Mutating a nanobody against a Retron Se72 family effector protein

The target was a Retron Se72 family effector protein from Betaproteobacteria.

Target sequence: MAEVLTGRSVGVIRCYYPLKGYGFIRRLKGKDVFFYRSDASGEEMLFDGAQVSFILQEENKGPRAFEIERIG

Starting nanobody, numbered sequentially: QVQLQESGGGLVQPGGSLRLSCAASGRLSSDFDMSWFRQAPGKEREFVAVARWIDGTIFYADSVQGRFTVSRDDAKNTVYLQMNSLKPEDTAVYYCAIDQRLTSKSSETYWGQGTQVTVSA

Folding the sequences together gives this model.
Amino acid sequence: MAEVLTGRSVGVIRCYYPLKGYGFIRRLKGKDVFFYRSDASGEEMLFDGAQVSFILQEENKGPRAFEIERIG
Amino acid sequence: QVQLQESGGGLVQPGGSLRLSCAASGRLSSDFDMSWFRQAPGKEREFVAVARWIDGTIFYADSVQGRFTVSRDDAKNTVYLQMNSLKPEDTAVYYCAIDQRLTSKSSETYWGQGTQVTVSA
């Protein structure tokens, strides 16, 4: 059986630009993580300081967050 | 106030290369991003890439990953877009933009005038 690796990262919404449809999440360690509005469960949680969990992808495009959900 | 000066657009054949520049001047905060967008006739403006100035994060849209490269000159507050392996579908007006945060609740957005990139045989 293949081992299932589950890992959600946590961070804080740092900025969100509604007219551009993207923003950045601040992590404890590492560079800020890019996200598209479409990868968040709702716009109402995309304010500076909101705590979130997400799936981190670090590929040649830069770090990107998927499946962004509010914590708490 | 922030001013943006774009340059480097032009006409090239498929497979060719162009390098765009965008220089920012004026009152910049310490927390800003410089980005590239493009808009083809009859289409909505499309995100191309962003450089987050405070920590050096760069992110690319899927459509350009591997072909376009962003670089920075921190001393000149200038971002470059090196466009390689150009295709006809890259034809668009390319816009440089800055977003800067003034306070935790306040930000400003500035756009350049755009530079035309045309890829055709």

Every structure and binding outcome here came from prediction, not measurement.

Trial 1 changed the nanobody's Asp33 to Phe in CDR1, and computed binding went down sharply. The aspartate had hydrogen-bonded to target Tyr17, and the mutant could not be placed reliably. A bulky, nonpolar ring probably suited this polar contact poorly.

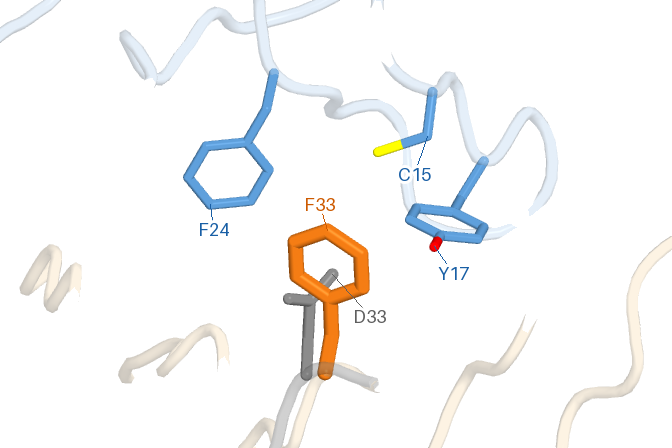
Asp33 to Phe near target Tyr17 and Phe24, with the old side chain gray, the new one orange and target residues blue. Throughout, dashed lines are the polar contacts of just the one model drawn; the description keeps to bonds found in a majority of the models.

Trial 2 paired Asp33 to Val with Arg52 to Trp in CDR2 and was predicted to impair binding severely. Arg52 had lain against target Phe24 and formed a salt bridge with target Asp32. Neither new side chain could reproduce its predecessor's interactions fully, but no dependable pose emerged to show which mattered more.

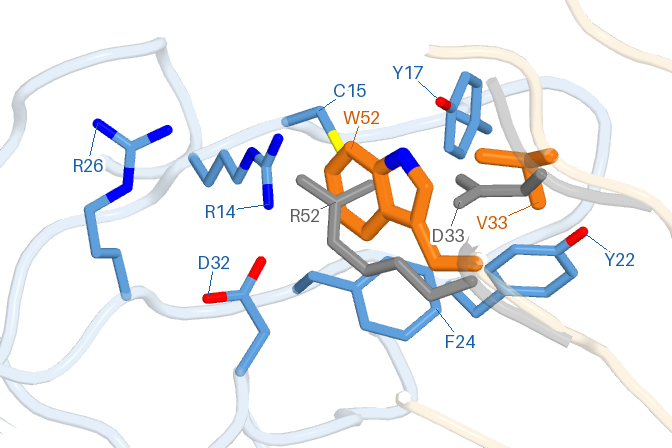
Asp33 to Val and Arg52 to Trp, with target Tyr17, Phe24 and Asp32.

In trial 3, Arg52 to Lys underperformed the starting design in silico. Lysine kept the contacts with target Phe24 and Asp32, including the salt bridge, while its charge sat near target Arg14 instead of Arg26. Positive charge alone was evidently not enough to replace arginine.

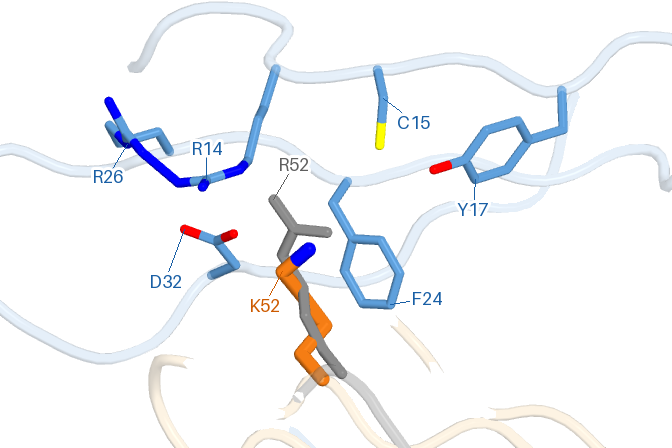
Arg52 to Lys among target Arg14, Phe24, Arg26 and Asp32.

Trial 4 combined Arg52 to Thr and Ile58 to Tyr, both in CDR2, and was predicted to be neutral. Threonine still touched target Phe24 but gave up both the salt bridge and the proximity to target Arg26, while position 58 stayed peripheral. The binder's Asp33 gained a salt bridge to target Arg14 and contact with Phe24, which may have compensated. Neither mutation was kept.

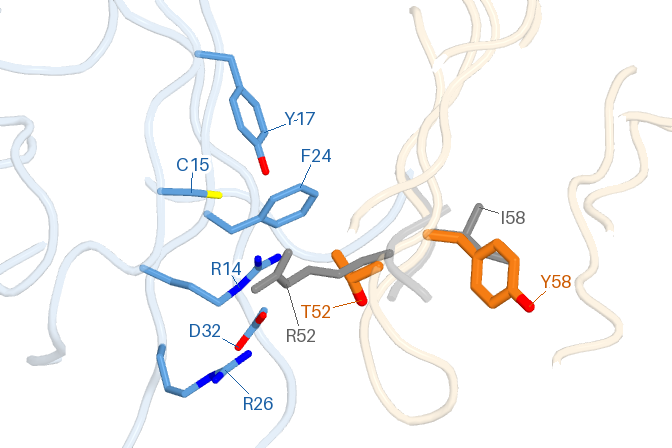
Arg52 to Thr and Ile58 to Tyr, with target Arg14, Phe24 and Asp32.

Trial 5 made two CDR2 mutations, Asp55 to Glu and Phe59 to Ile, and computed binding fell steeply. Asp55 had hydrogen-bonded to the backbone of target Asp32, and Phe59 had nestled among target Phe34, Tyr36, Lys61, Gly62 and Arg64. The mutant's placement was uncertain, and either the lost ring or the longer acid could have been responsible.

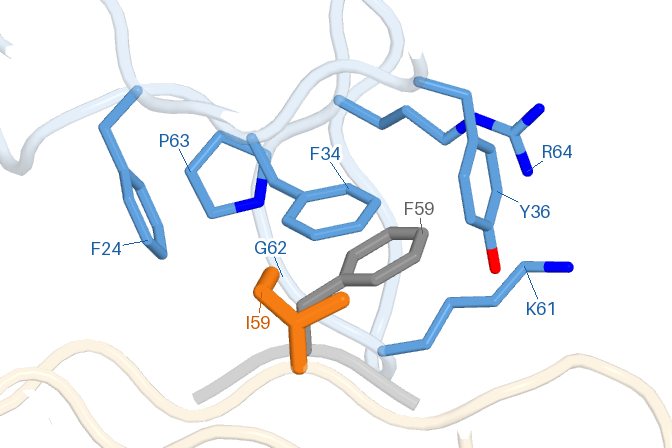
Phe59 to Ile beside target Phe34, Tyr36 and Arg64.

Trial 6 repeated Asp55 to Glu, now with Phe59 to Pro, and was predicted to be strongly deleterious. No convincing complex was modelled. Proline offers little of phenylalanine's surface and can distort a strand, although the shared glutamate remained a possible cause.

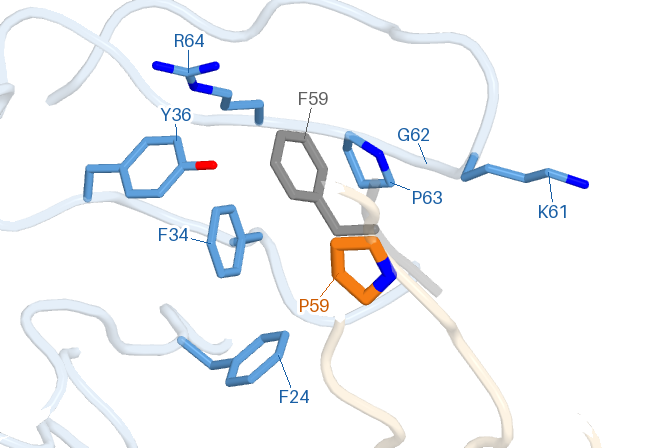
Phe59 to Pro beside target Phe34, Tyr36 and Lys61.

In trial 7, Asp33 to Ile with Thr57 to Ser in CDR2 was predicted to diminish binding greatly. Thr57 had hydrogen-bonded to the backbone of target Asp32 and rested against target Pro63. The pose was unresolved and the two effects inseparable, but the result fitted the earlier losses with hydrophobic residues at binder position 33.

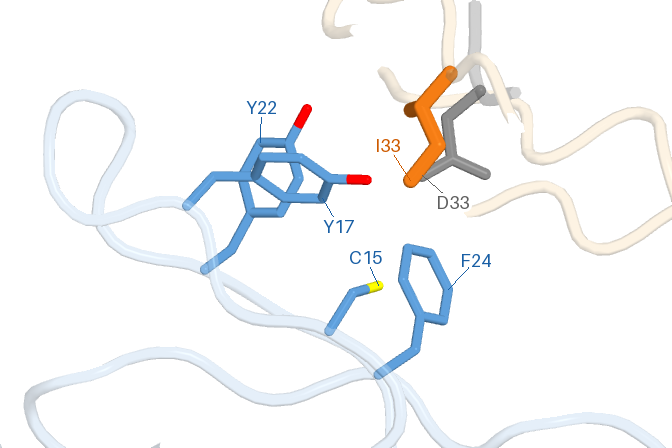
Asp33 to Ile near target Tyr17, Tyr22 and Phe24.

Trial 8 tested Arg52 to Leu alone, which underperformed badly in silico. It gave no trustworthy pose. Since the threonine variant had managed without the salt bridge to target Asp32, leucine's shape or hydrophobicity among charged target residues may have added to the cost.

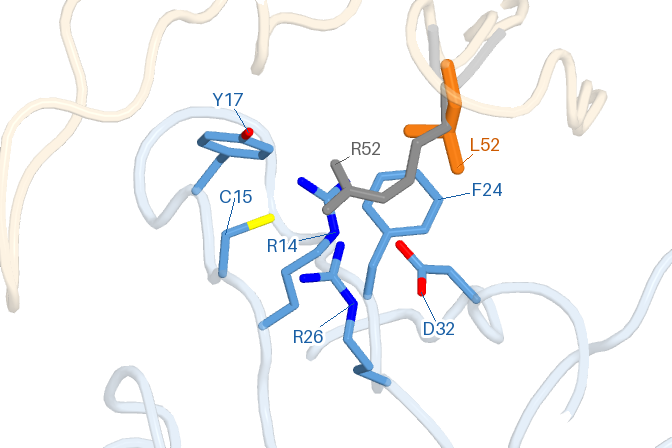
Arg52 to Leu with target Phe24, Arg26 and Asp32.

Trial 9 introduced Phe59 to Met and, in CDR3, Ser104 to Leu, and computed binding went down. Methionine retained most of the ring's neighbours but lost target Tyr36, while either residue at 104 only grazed target Asp48. The missing aromatic contact seemed the likelier cause, though it was not isolated.

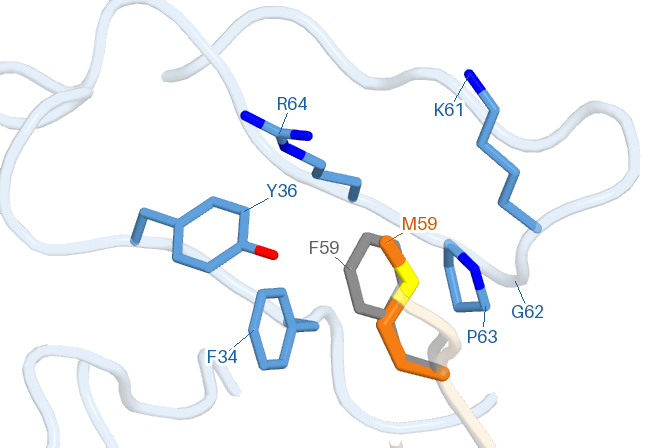
Phe59 to Met with target Phe34, Tyr36 and Arg64.

In trial 10, Ser35 to Ala in CDR1 was predicted to improve binding. Serine had hydrogen-bonded to target Lys20, whereas alanine merely brushed target Tyr22, and the binder's Asp33 gained contact with target Phe24. Perhaps the hydroxyl had not repaid the cost of shedding water, since the lysine already had a partner in the binder's Asp99. This variant replaced the starting design as the running best.

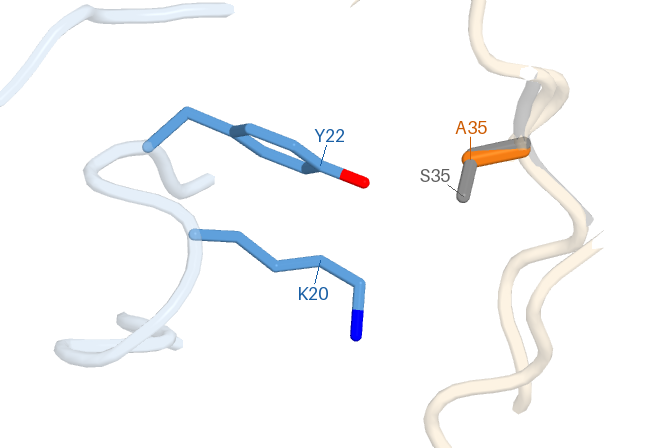
Ser35 to Ala beside target Lys20 and Tyr22.

Trial 11 added Gly56 to Gln in CDR2 and Phe59 to Ile, and was predicted to impair binding heavily. Gly56 had only skimmed target Lys31, but might have allowed a backbone turn difficult for other residues. No reliable pose was available, though a second large loss involving Ile59 strengthened the case for the ring.

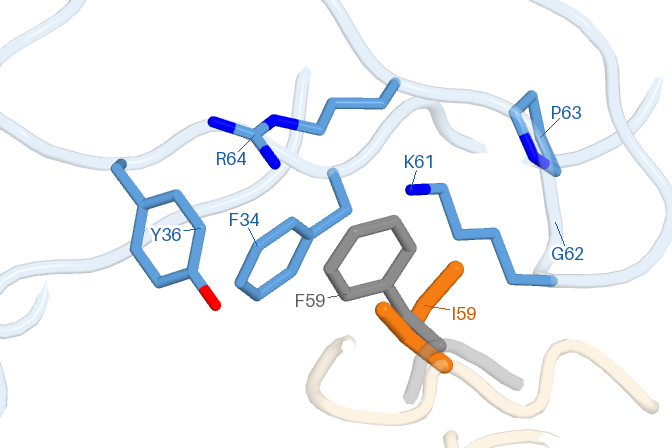
Phe59 to Ile with target Phe34, Tyr36 and Pro63.

Trial 12 changed Asp99 to Tyr and Ser107 to His in CDR3, and computed binding dropped far below the running best. Asp99 had touched target Tyr17 and formed a salt bridge with target Lys20, whereas Ser107 had no consistent contact. The mutant could not be positioned with confidence, but leaving the lysine unpaired was a plausible cause.

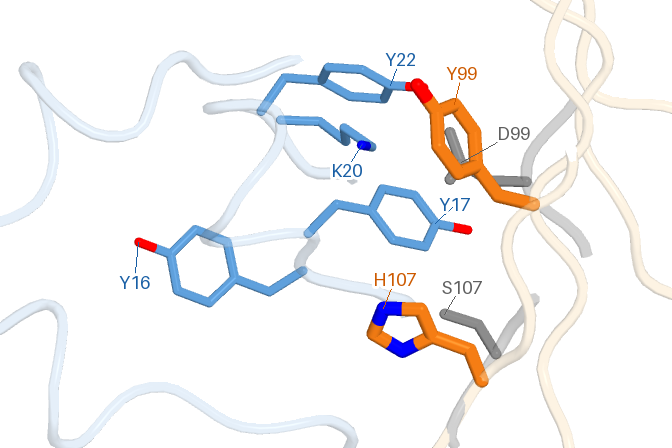
Asp99 to Tyr and Ser107 to His, with target Tyr17, Lys20 and Tyr22.

Thr57 to Asp, alone in trial 13, was predicted to be highly deleterious. In the running best, threonine lay against target Phe24 and Pro63 while bonding to the backbone of target Asp32. The new pose was uncertain, but a carboxylate would presumably have suited neither those nonpolar surfaces nor the nearby acid.

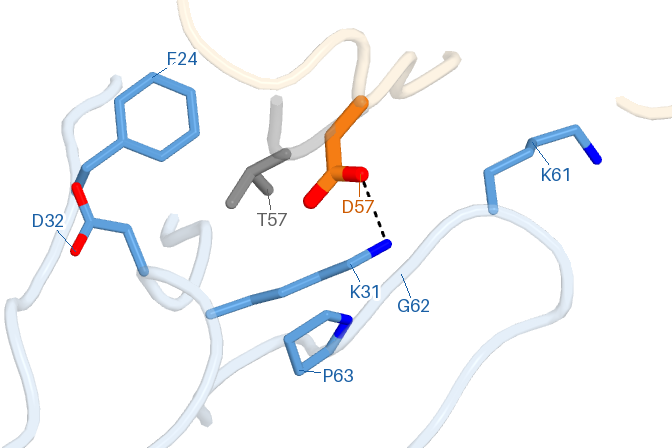
Thr57 to Asp among target Phe24, Asp32 and Pro63.

Trial 14 combined Phe59 to Glu with Asp99 to Glu and underperformed by a wide margin in silico. The first put charge where a ring had met target aromatics, and the second lengthened the partner of target Lys20. Without a credible pose, the milder mutation could not be judged separately.

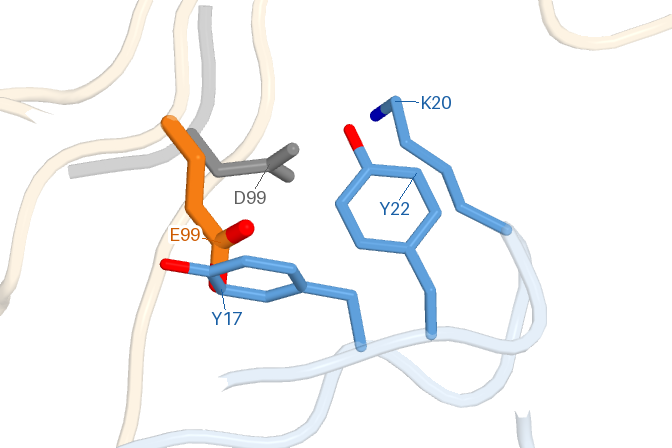
Asp99 to Glu, laid onto the earlier design's pose, near target Tyr17, Lys20 and Tyr22.

In trial 15, Asp33 to Asn with Val50 to Ile in CDR2 was predicted to boost binding. Asparagine stayed against target Phe24 and hydrogen-bonded to target Tyr22 instead of Tyr17. Isoleucine met the same target rings as valine, Tyr22, Phe24 and Phe34, possibly filling the space better. Target Tyr22 also gained a hydrogen bond with the binder's Asp99 while losing contact with framework Phe37 and Phe47. Neither mutation could be credited alone, and both joined Ala35 in the running best.

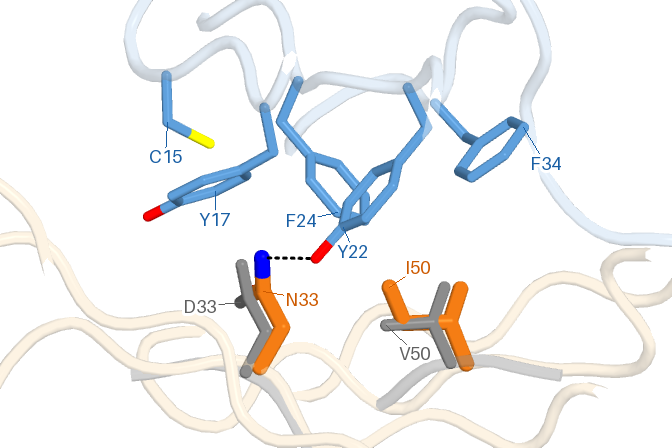
Asp33 to Asn and Val50 to Ile, with target Tyr17, Tyr22, Phe24 and Phe34.

Trial 16 brought Arg101 to Lys and Thr109 to Ser in CDR3, and outperformed the running best in silico. Lysine preserved the salt bridge to target Asp48 and the hydrogen bond from its own backbone to target Tyr17. Where arginine had sat close to the like charge of target Arg14, lysine bonded to that residue's backbone. Thr109 had leaned on target Tyr17, which serine scarcely reached. Relief of repulsion was a reasonable explanation, although the mutations were tested, and kept, together.

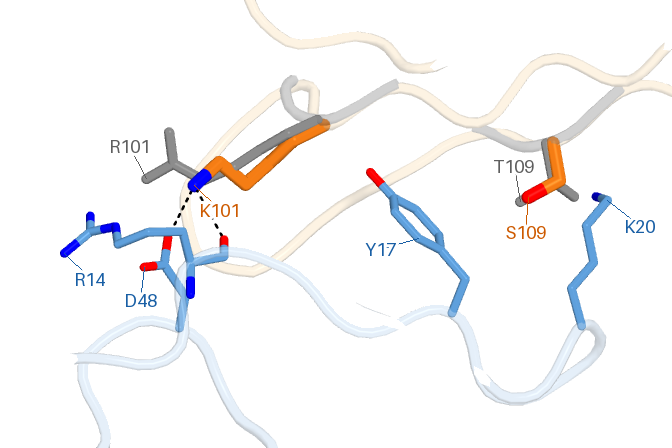
Arg101 to Lys and Thr109 to Ser, with target Arg14, Tyr17 and Asp48.

The best design overall carried Asp33 to Asn, Ser35 to Ala, Val50 to Ile, Arg101 to Lys and Thr109 to Ser, and its computed binding was far above that of the start.

Final nanobody: QVQLQESGGGLVQPGGSLRLSCAASGRLSSDFNMAWFRQAPGKEREFVAIARWIDGTIFYADSVQGRFTVSRDDAKNTVYLQMNSLKPEDTAVYYCAIDQKLTSKSSESYWGQGTQVTVSA

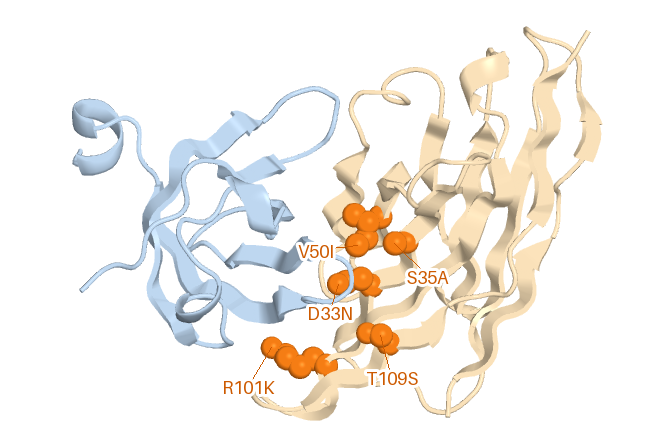
The whole final complex, with the target pale blue, the binder pale orange and side chains that differ from the start as orange spheres.

Overall, the predictions favored a binder that covered the target's aromatic strand residues, Tyr22, Phe24, Phe34 and Tyr36, with hydrophobic side chains: Phe47, Ile50 and an aromatic ring at 59. Around that patch they favored matched charges, with binder Asp99 facing target Lys20, binder Lys101 facing target Asp48 and binder Arg52 facing target Asp32, although Thr52 was tolerated alongside Tyr58. The preferred binder also had a small polar residue at 33 and alanine at 35, and kept Asp55 and Thr57 bonded to the target's backbone.

The clearest things to avoid in the binder, as predicted from single mutations, were phenylalanine at 33, leucine or to a lesser degree lysine at 52, and aspartate at 57. Paired mutations also argued, less directly, against other hydrophobic residues at 33 and against replacing Phe59, Asp55 or Asp99.